Worked Rounds in Designing a Minibinder Against a RAMA Domain Protein

The target is a RAMA domain-containing protein from Hyphomicrobiales.

Target sequence: MAANPKELSMITMEIDWDVHRMIENERRGFDDPPLIALRRLLKIDVDEDVELSPDGLPWSEDGVIVPHGSEAEMDYQYGRQKFAGKFLNGYLVVGDKTYTTLSQAASDLATTKDGKKTSLNGWNYWRVKLPGKKSFQSLGVMRQKARSK

Starting sequence of the 79-residue minibinder: NSASASAAEKGRRFTLTIIYPQISKKSKATREFRRLAKIQADPDKRLTAKEFFEELRKINRQAPKEGGYILALRLEENQ

Computed backbone of the complex, before any changes:
Amino acid sequence: MAANPKELSMITMEIDWDVHRMIENERRGFDDPPLIALRRLLKIDVDEDVELSPDGLPWSEDGVIVPHGSEAEMDYQYGRQKFAGKFLNGYLVVGDKTYTTLSQAASDLATTKDGKKTSLNGWNYWRVKLPGKKSFQSLGVMRQKARSK
Amino acid sequence: NSASASAAEKGRRFTLTIIYPQISKKSKATREFRRLAKIQADPDKRLTAKEFFEELRKINRQAPKEGGYILALRLEENQ
Repeated sequence: MAANPKELSMITMEIDWDVHRMIENERRGFDDPPLIALRRLLKIDVDEDVELSPDGLPWSEDGVIVPHGSEAEMDYQYGRQKFAGKFLNGYLVVGDKTYTTLSQAASDLATTKDGKKTSLNGWNYWRVKLPGKKSFQSLGVMRQKARSK
Repeated sequence: NSASASAAEKGRRFTLTIIYPQISKKSKATREFRRLAKIQADPDKRLTAKEFFEELRKINRQAPKEGGYILALRLEENQ
């Protein structure tokens, strides 16, 4: 049983040095990455903690964006079931399985005490370690932050 | 020397990648972004930096929801 995944599209375009220079002029110092400055020039509200990877497409659901290569983990039943994965090319990958949504992954991977499957809200279970962060954080909390913007 | 490097710097080219959702408005975002990409690919028609950002903002804000089409961006220098 699979939910309809949200699909990402990608388009590229050429820009020249003058556009690049405007981005650099918008930067507020070395601690202000060029992509953040670009977003300000475009007046786009995006999660500042998320950095895009050049190696693959980010995963996205419900306004949350996770870069390619980010680590994922989930605990179920107070840690009795633990799962580890990665976000690769817009998918959550756990072992040899590929998922488009957090709930799809949680519902497919976890089993009840009786050994049965049940529908789970994956936002309550999945955590992610973003590039440049030392620890895992709740994707549910990230969604709540995205919604309040 | 420095002047020659500055002229070479003005010839430097970059690729901007725009990531956006497929939505029910049947490729409206894709059509508009592709149109802009086609303009930027032609050196004789390429927009100034100011015009480019104005056009990109305009396209982004055609989305039916707050925040526009663009979810993420990638900038890479062509080497």

Structures and changes in binding, whether up, down or flat, are all computed estimates; none is measured.

Round 1

Problem: The binder's Ser4, in a loop, has no steady target contact. Its Ile18, on strand 1, hydrogen-bonds backbone to backbone with the target's Ile11 and packs against the target's Met13. Should I expect p.Ser4Ala with p.Ile18Val to leave predicted binding to the target intact, or change it?

Solution: Leave it intact, or nearly so; the parent sequence stays as it is. Ala4 still touches nothing steadily. Val18 keeps the backbone bond to Ile11 but loses Met13. Valine is shorter yet still hydrophobic, which may be why the loss costs little here.

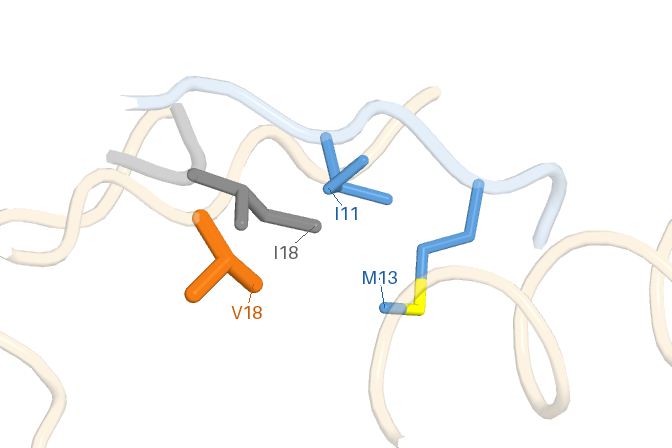
Close-up of p.Ile18Val with the target's Ile11 and Met13; the old side chain is gray, the new one orange and the target's residues blue. The close-ups each come from a single predicted structure, whose polar contacts are dashed; a bond that most other predictions lack is treated as absent in the text.

Round 2

Problem: The binder's Leu16, on strand 1, shares a backbone hydrogen bond with the target's Met13 and packs on Ile15. Its Gln40, on helix 2, hydrogen-bonds through its side chain to the backbone of the target's Glu14. In what direction, if any, would p.Leu16Ala and p.Gln40Arg together move predicted binding?

Solution: Downward, plainly, so the parent sequence is kept. Ala16 retains both contacts, and Arg40 swaps its hydrogen bond for a salt bridge with the target's Asp16. Alanine's small side chain may fill this hydrophobic patch less well, but the pair doesn't show which mutation is to blame.

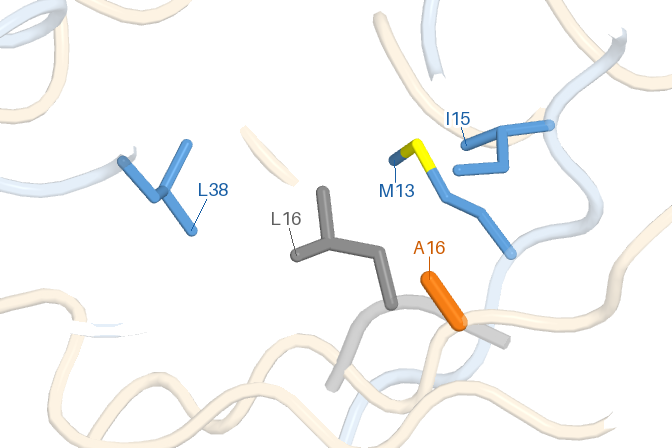
Close-up of p.Leu16Ala with the target's Met13, Ile15 and Leu38.

Round 3

Problem: The binder's Arg46, in a loop, only grazes the target's Glu14 and Asp16. Its Arg61, on helix 3, sits near Lys43 of the target, a like charge. Say whether p.Arg46Val plus p.Arg61Gln raises predicted binding.

Solution: It doesn't; predicted binding is about flat, and the parent sequence is unchanged. Val46 has no steady contact, while Gln61 lightly touches the target's Leu42 and Lys43. One mutation gives up a possible charge attraction and the other removes a repulsion, so the two may simply offset.

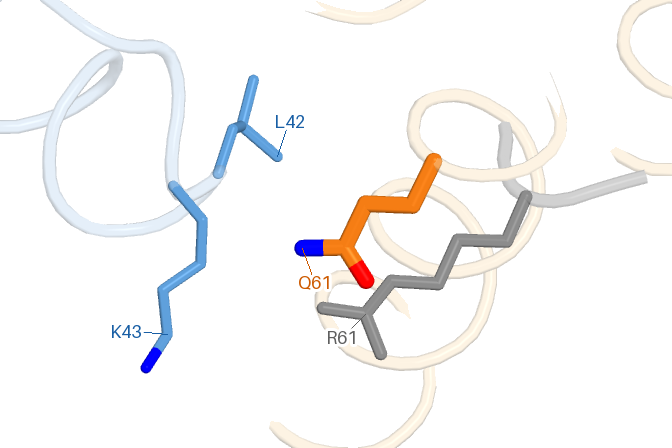
Close-up of p.Arg61Gln with the target's Leu42 and Lys43.

Round 4

Problem: The binder's Gln22, in a loop, pairs backbone to backbone with the target's Glu7 and also hydrogen-bonds to Ser9. Its Arg74, on strand 2, packs on the target's Pro54. Should I expect p.Gln22Asn and p.Arg74Ser to leave predicted binding intact, or change it?

Solution: Leave it roughly intact; the parent sequence stands. Asn22 keeps the Glu7 bond but loses Ser9, and Ser74 has no steady contact. The surviving backbone bond may be what makes position 22 tolerant.

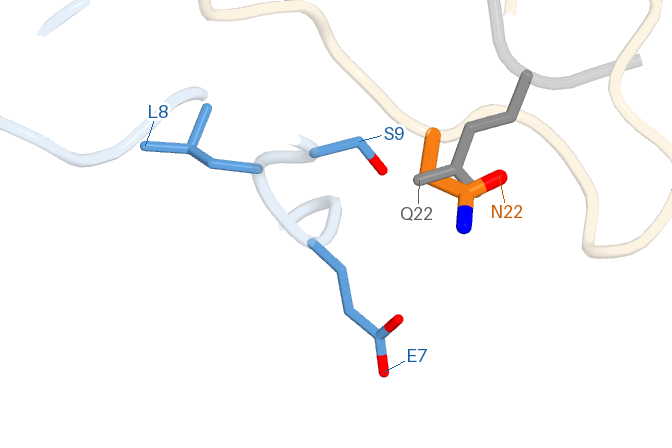
Close-up of p.Gln22Asn with the target's Glu7, Leu8 and Ser9.

Round 5

Problem: The binder's Glu9, on helix 1, packs on the target's Trp17, and its Arg34, on helix 2, packs on Ile11. In what direction, if any, would p.Glu9Ile with p.Arg34Gln move predicted binding?

Solution: No clear direction; it stays about where it was, as does the parent sequence. Ile9 still packs on Trp17, and Gln34 just brushes Ile11. A hydrophobic side chain suits a tryptophan ring, which may be why losing Glu9's charge does no evident harm.

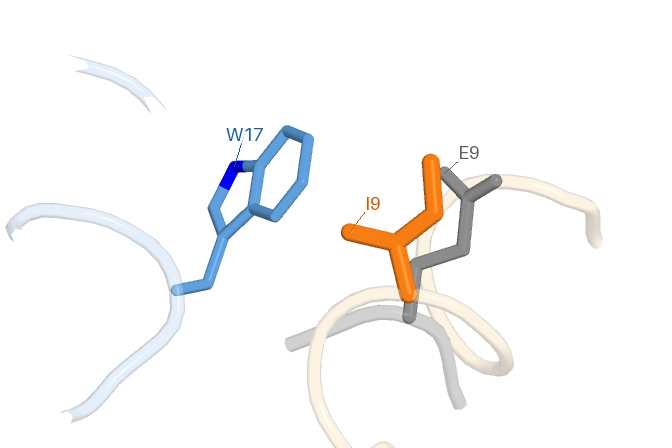
Close-up of p.Glu9Ile with the target's Trp17, the old binder laid onto the new pose.

Round 6

Problem: Two neighbours on the binder's helix 3 face hydrophobic target residues. Phe52 packs on Met13, Ile15 and Val19; Phe53 packs on Val19, Met22, Ile23, Leu38, Leu41 and Leu42. Say whether p.Phe52Asn with p.Phe53Met raises predicted binding.

Solution: It doesn't; it plainly lowers it, and the parent sequence is retained. The model is too unsure of the new complex for its contacts to be read. Polar asparagine probably suits this greasy surface poorly, and methionine lacks an aromatic ring, but their shares can't be separated.

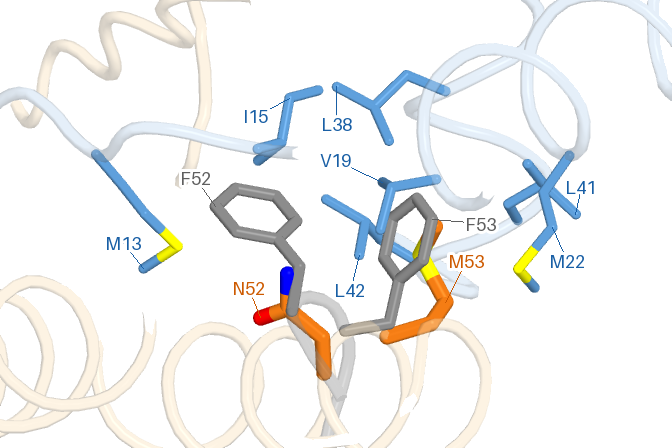
Close-up of p.Phe52Asn and p.Phe53Met with the target's Met13, Ile15, Val19, Met22, Leu38, Leu41 and Leu42.

Round 7

Problem: The binder's Phe14, on strand 1, shares a backbone hydrogen bond with the target's Ile15 and packs on Ile15, Asp16, Trp17 and His20. Its Ala37, on helix 2, packs on Met13. Should I expect p.Phe14Tyr and p.Ala37Leu to leave predicted binding intact, or change it?

Solution: Leave it about intact, with no change to the parent sequence. Tyr14 keeps the backbone bond and its packing on Ile15 and His20, but not on Asp16 or Trp17. Leu37 keeps Met13 and adds Ile11. Tyrosine is still aromatic, which may explain the tolerance at position 14.

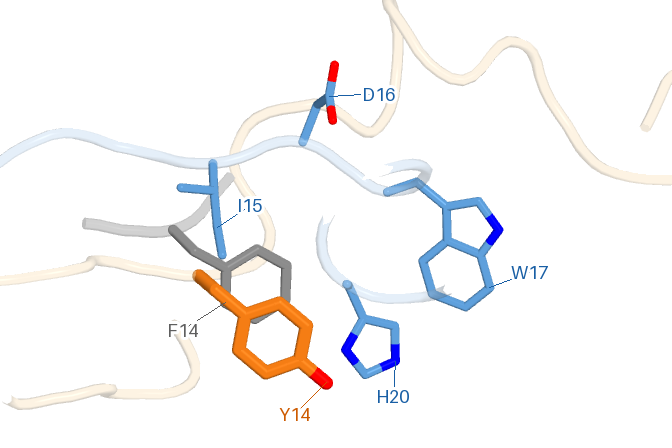
Close-up of p.Phe14Tyr with the target's Ile15, Asp16, Trp17 and His20.

Round 8

Problem: The binder's Phe52 packs on the target's Met13, Ile15 and Val19, as before. One helical turn on, Leu56 packs on Leu42. In what direction, if any, would p.Phe52Leu with p.Leu56Tyr move predicted binding?

Solution: Downward, by a large margin; the parent sequence holds. Again the modelled complex is too uncertain to read contacts from. Leucine is hydrophobic but not aromatic, so position 52 may need the ring as well as the grease, though Tyr56 could equally be the cause.

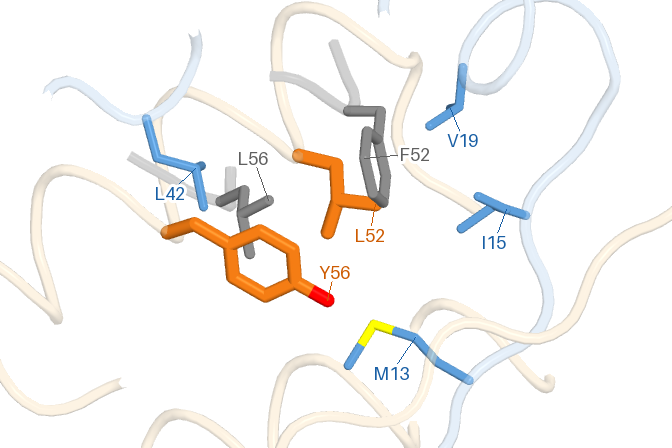
Close-up of p.Phe52Leu and p.Leu56Tyr with the target's Met13, Ile15, Val19 and Leu42.

Round 9

Problem: The binder's Arg12, in a loop, shares a backbone hydrogen bond with the target's Trp17. Its Leu71, on strand 2, packs on Ile65. Say whether p.Arg12Val plus p.Leu71Met raises predicted binding.

Solution: It doesn't; predicted binding is roughly flat, and the parent sequence stays. Val12 loses its steady contact, while Met71 keeps Ile65 and adds Leu52. Methionine is also hydrophobic, so that gain may balance the lost bond.

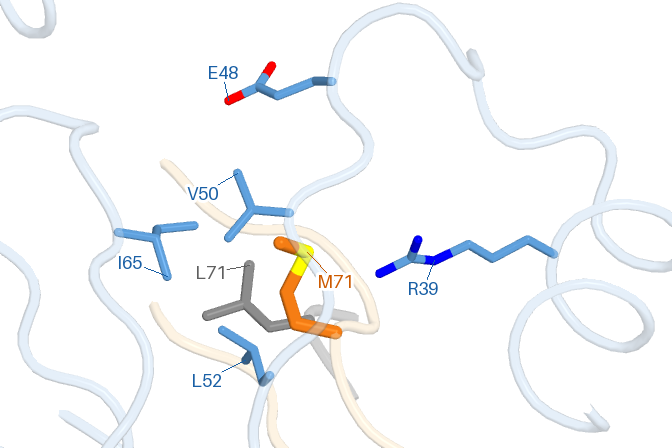
Close-up of p.Leu71Met with the target's Arg39, Glu48, Val50, Leu52 and Ile65, the old binder laid onto the new pose.

Round 10

Problem: The binder's Ser4 has no steady contact. Its Gln22 has the backbone bond to the target's Glu7 and the hydrogen bond to Ser9. Should I expect p.Ser4Ala and p.Gln22Gly to leave predicted binding intact, or change it?

Solution: Leave it about intact; the parent sequence is unaltered. Ala4 remains without contact, and Gly22 holds the Glu7 bond while losing Ser9. Since glycine has no side chain beyond hydrogen, Gln22's side chain seems dispensable in this parent.

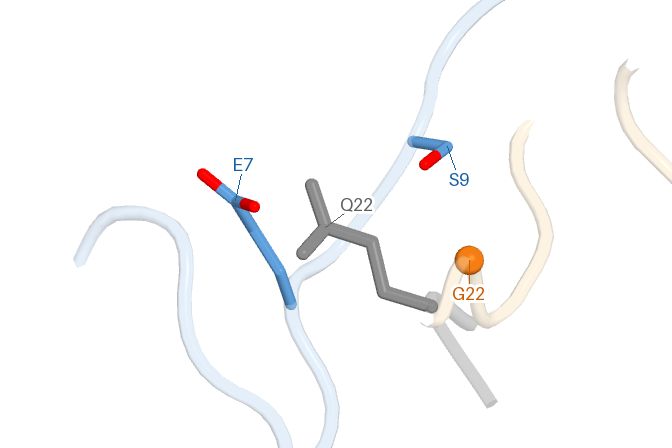
Close-up of p.Gln22Gly with the target's Glu7 and Ser9, the old binder laid onto the new pose.

Round 11

Problem: The binder's Tyr20, on strand 1, shares a backbone hydrogen bond with the target's Ser9 and packs on Ser9 and Ile11. Its Arg34 also packs on Ile11. In what direction, if any, would p.Tyr20Glu with p.Arg34Tyr move predicted binding?

Solution: Downward, plainly, and the parent sequence remains. Glu20 gains hydrogen bonding to Ser9 and still packs on Ile11; Tyr34 only skims Ile11. A charged side chain beside hydrophobic Ile11 may be unfavourable, but either mutation could be responsible.

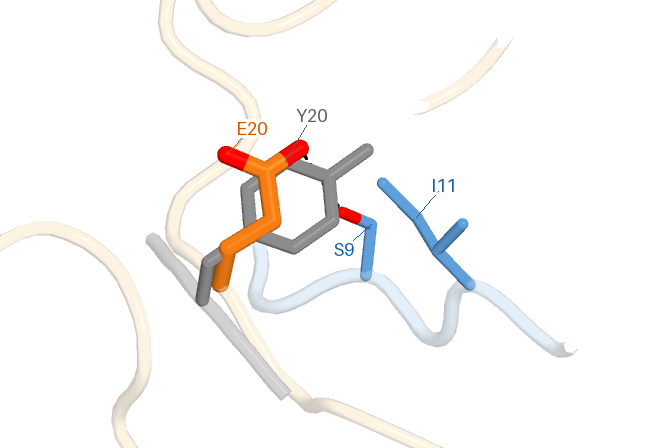
Close-up of p.Tyr20Glu with the target's Ser9 and Ile11, the old binder laid onto the new pose.

Round 12

Problem: The binder's Ile23, in a loop, and Pro64, on helix 3, both lack steady target contact. Say whether p.Ile23Leu plus p.Pro64Glu raises predicted binding.

Solution: It does, by a large margin, and both mutations enter the parent sequence. Leu23 makes a backbone hydrogen bond to the target's Ser9 and packs on it; Glu64 merely grazes Ile44. The new Leu23 contacts are the likelier source of the gain, though the pair isn't split.

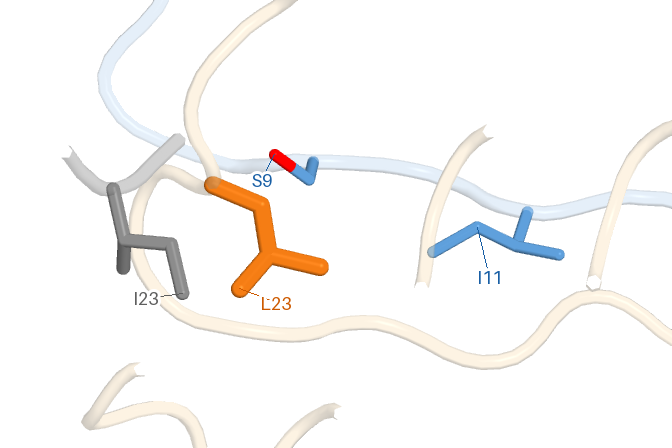
Close-up of p.Ile23Leu with the target's Ser9 and Ile11, the old binder laid onto the new pose.

Round 13

Problem: In the new parent sequence, the binder's Ile18 keeps its backbone bond to the target's Ile11 but now packs on Leu38. Glu51, on helix 3, has no steady contact. Should I expect p.Ile18Val and p.Glu51Gln to leave predicted binding intact, or change it?

Solution: Change it, much for the worse; the parent sequence is kept. Val18 retains Ile11 and loses Leu38, while Gln51 still has no steady contact. The shorter side chain may matter more in this parent than it did in round 1, unless Gln51 is at fault.

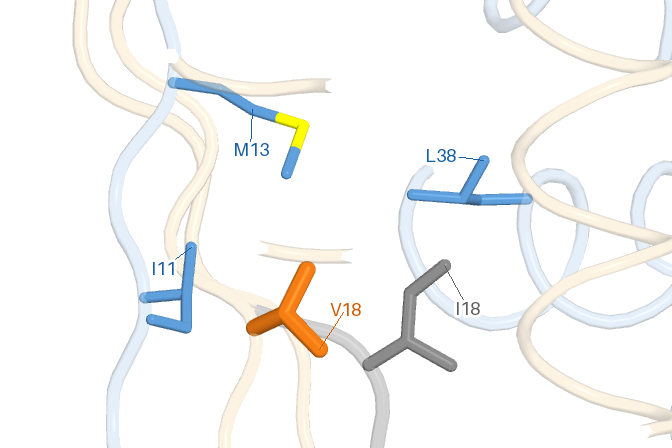
Close-up of p.Ile18Val with the target's Ile11, Met13 and Leu38.

Round 14

Problem: Ile18 has the same contacts as in round 13, and the binder's Arg35, on helix 2, has none that is steady. In what direction, if any, would p.Ile18Val with p.Arg35Lys move predicted binding?

Solution: Downward, again by a large margin, leaving the parent sequence in place. Val18 loses Leu38 once more, Lys35 gains nothing, and Leu23's backbone bond to Ser9 disappears. Valine at 18 is common to both large drops, which makes its lost bulk the leading suspect, not a proven cause.

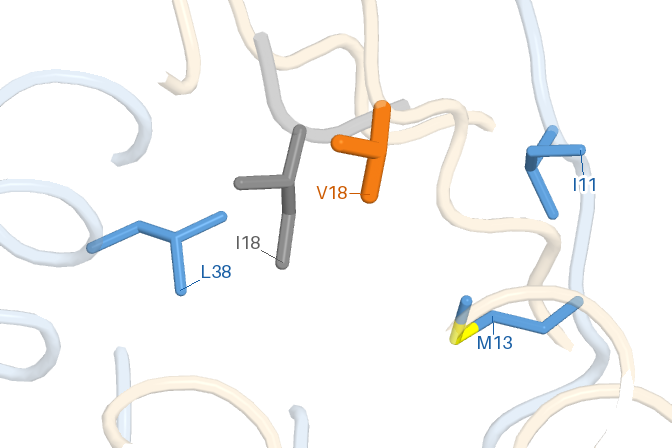
Close-up of p.Ile18Val, tested here with p.Arg35Lys, with the target's Ile11, Met13 and Leu38.

Round 15

Problem: The binder's Thr30, on helix 2, and Arg61, on helix 3, have no steady target contact in the current parent sequence. Say whether p.Thr30Val plus p.Arg61Glu raises predicted binding.

Solution: It does, plainly, and both mutations join the parent sequence. Val30 lightly touches the target's Ile11; Glu61 still has no steady contact. Valine's hydrophobic side chain suits Ile11, but so slight a contact doesn't fully explain the gain.

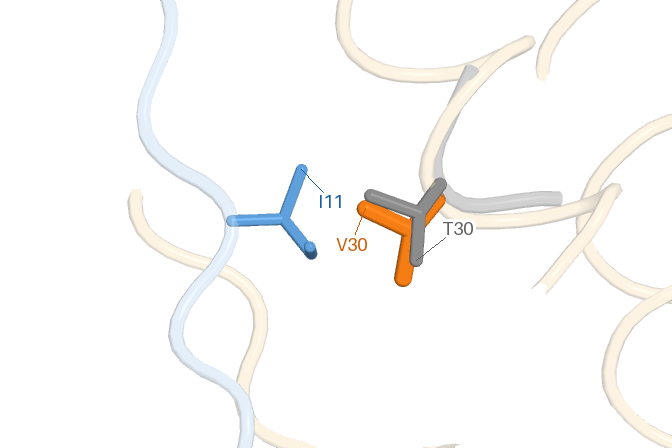
Close-up of p.Thr30Val with the target's Ile11.

Round 16

Problem: The binder's Tyr20 shares a backbone bond with the target's Ser9 and packs on Ile11. Gln22 now hydrogen-bonds through its side chain to the backbone of Lys6, besides pairing with Glu7. Should I expect p.Tyr20Phe and p.Gln22Gly to leave predicted binding intact, or change it?

Solution: Change it, far for the worse, so the parent sequence stands. Phe20 keeps only Ile11, Gly22 has no steady contact, and the whole binder shifts. The lost hydrogen bonds probably contribute, but the pair leaves open which mutation starts the shift.

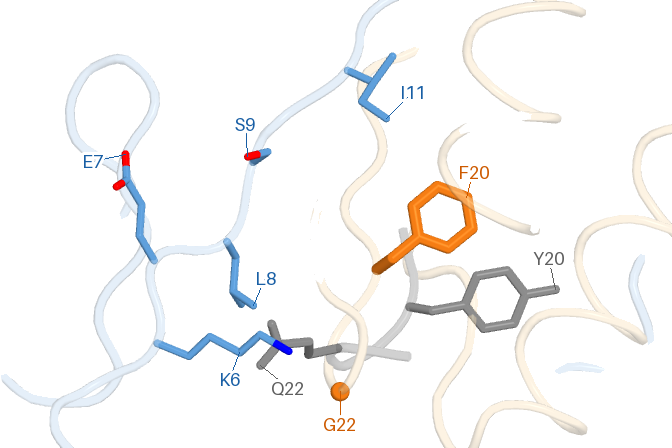
Close-up of p.Tyr20Phe and p.Gln22Gly with the target's Lys6, Glu7, Leu8, Ser9 and Ile11.

The best design is therefore the parent sequence from round 15, carrying p.Ile23Leu, p.Pro64Glu, p.Thr30Val and p.Arg61Glu. It is predicted to bind far better than the start.

Final sequence: NSASASAAEKGRRFTLTIIYPQLSKKSKAVREFRRLAKIQADPDKRLTAKEFFEELRKINEQAEKEGGYILALRLEENQ

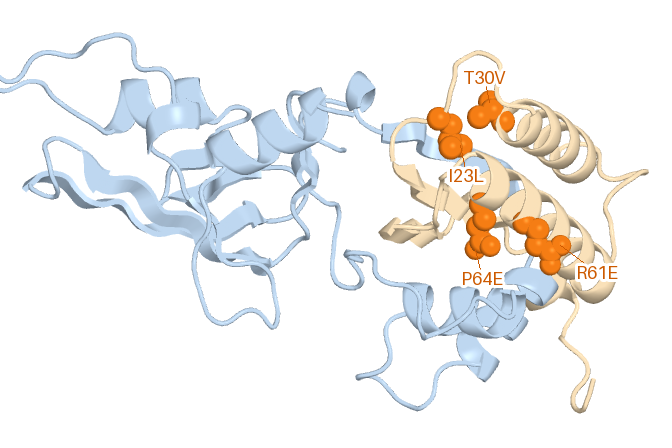
The whole final complex, target pale blue and binder pale orange, with the side chains that differ from the start as orange spheres.

What this target wants from a binder

The predictions favor a binder strand that pairs with the target's Ser9, Ile11, Met13 and Ile15. Along it, they favor an aromatic residue at 14, leucine at 16, isoleucine at 18 and tyrosine at 20. Valine at 18 passes in the first parent but accompanies two large losses later. Leucine at 23, beside Ser9, comes with the largest gain.

Helix 3 should offer hydrophobic bulk to Val19, Met22, Leu38 and Leu42 of the target: phenylalanine at 52 and 53, leucine at 56. Hydrophobic residues also suit 71, where leucine and methionine both serve, and 30, near Ile11.

The predictions advise against asparagine or leucine at 52, alanine at 16 and glutamate at 20, though each was tested with a partner. Position 22 tolerates asparagine or glycine in the first parent, but glycine is risky alongside phenylalanine at 20. At 61, near Lys43, arginine isn't needed: glutamine is neutral, and glutamate belongs to a winning pair.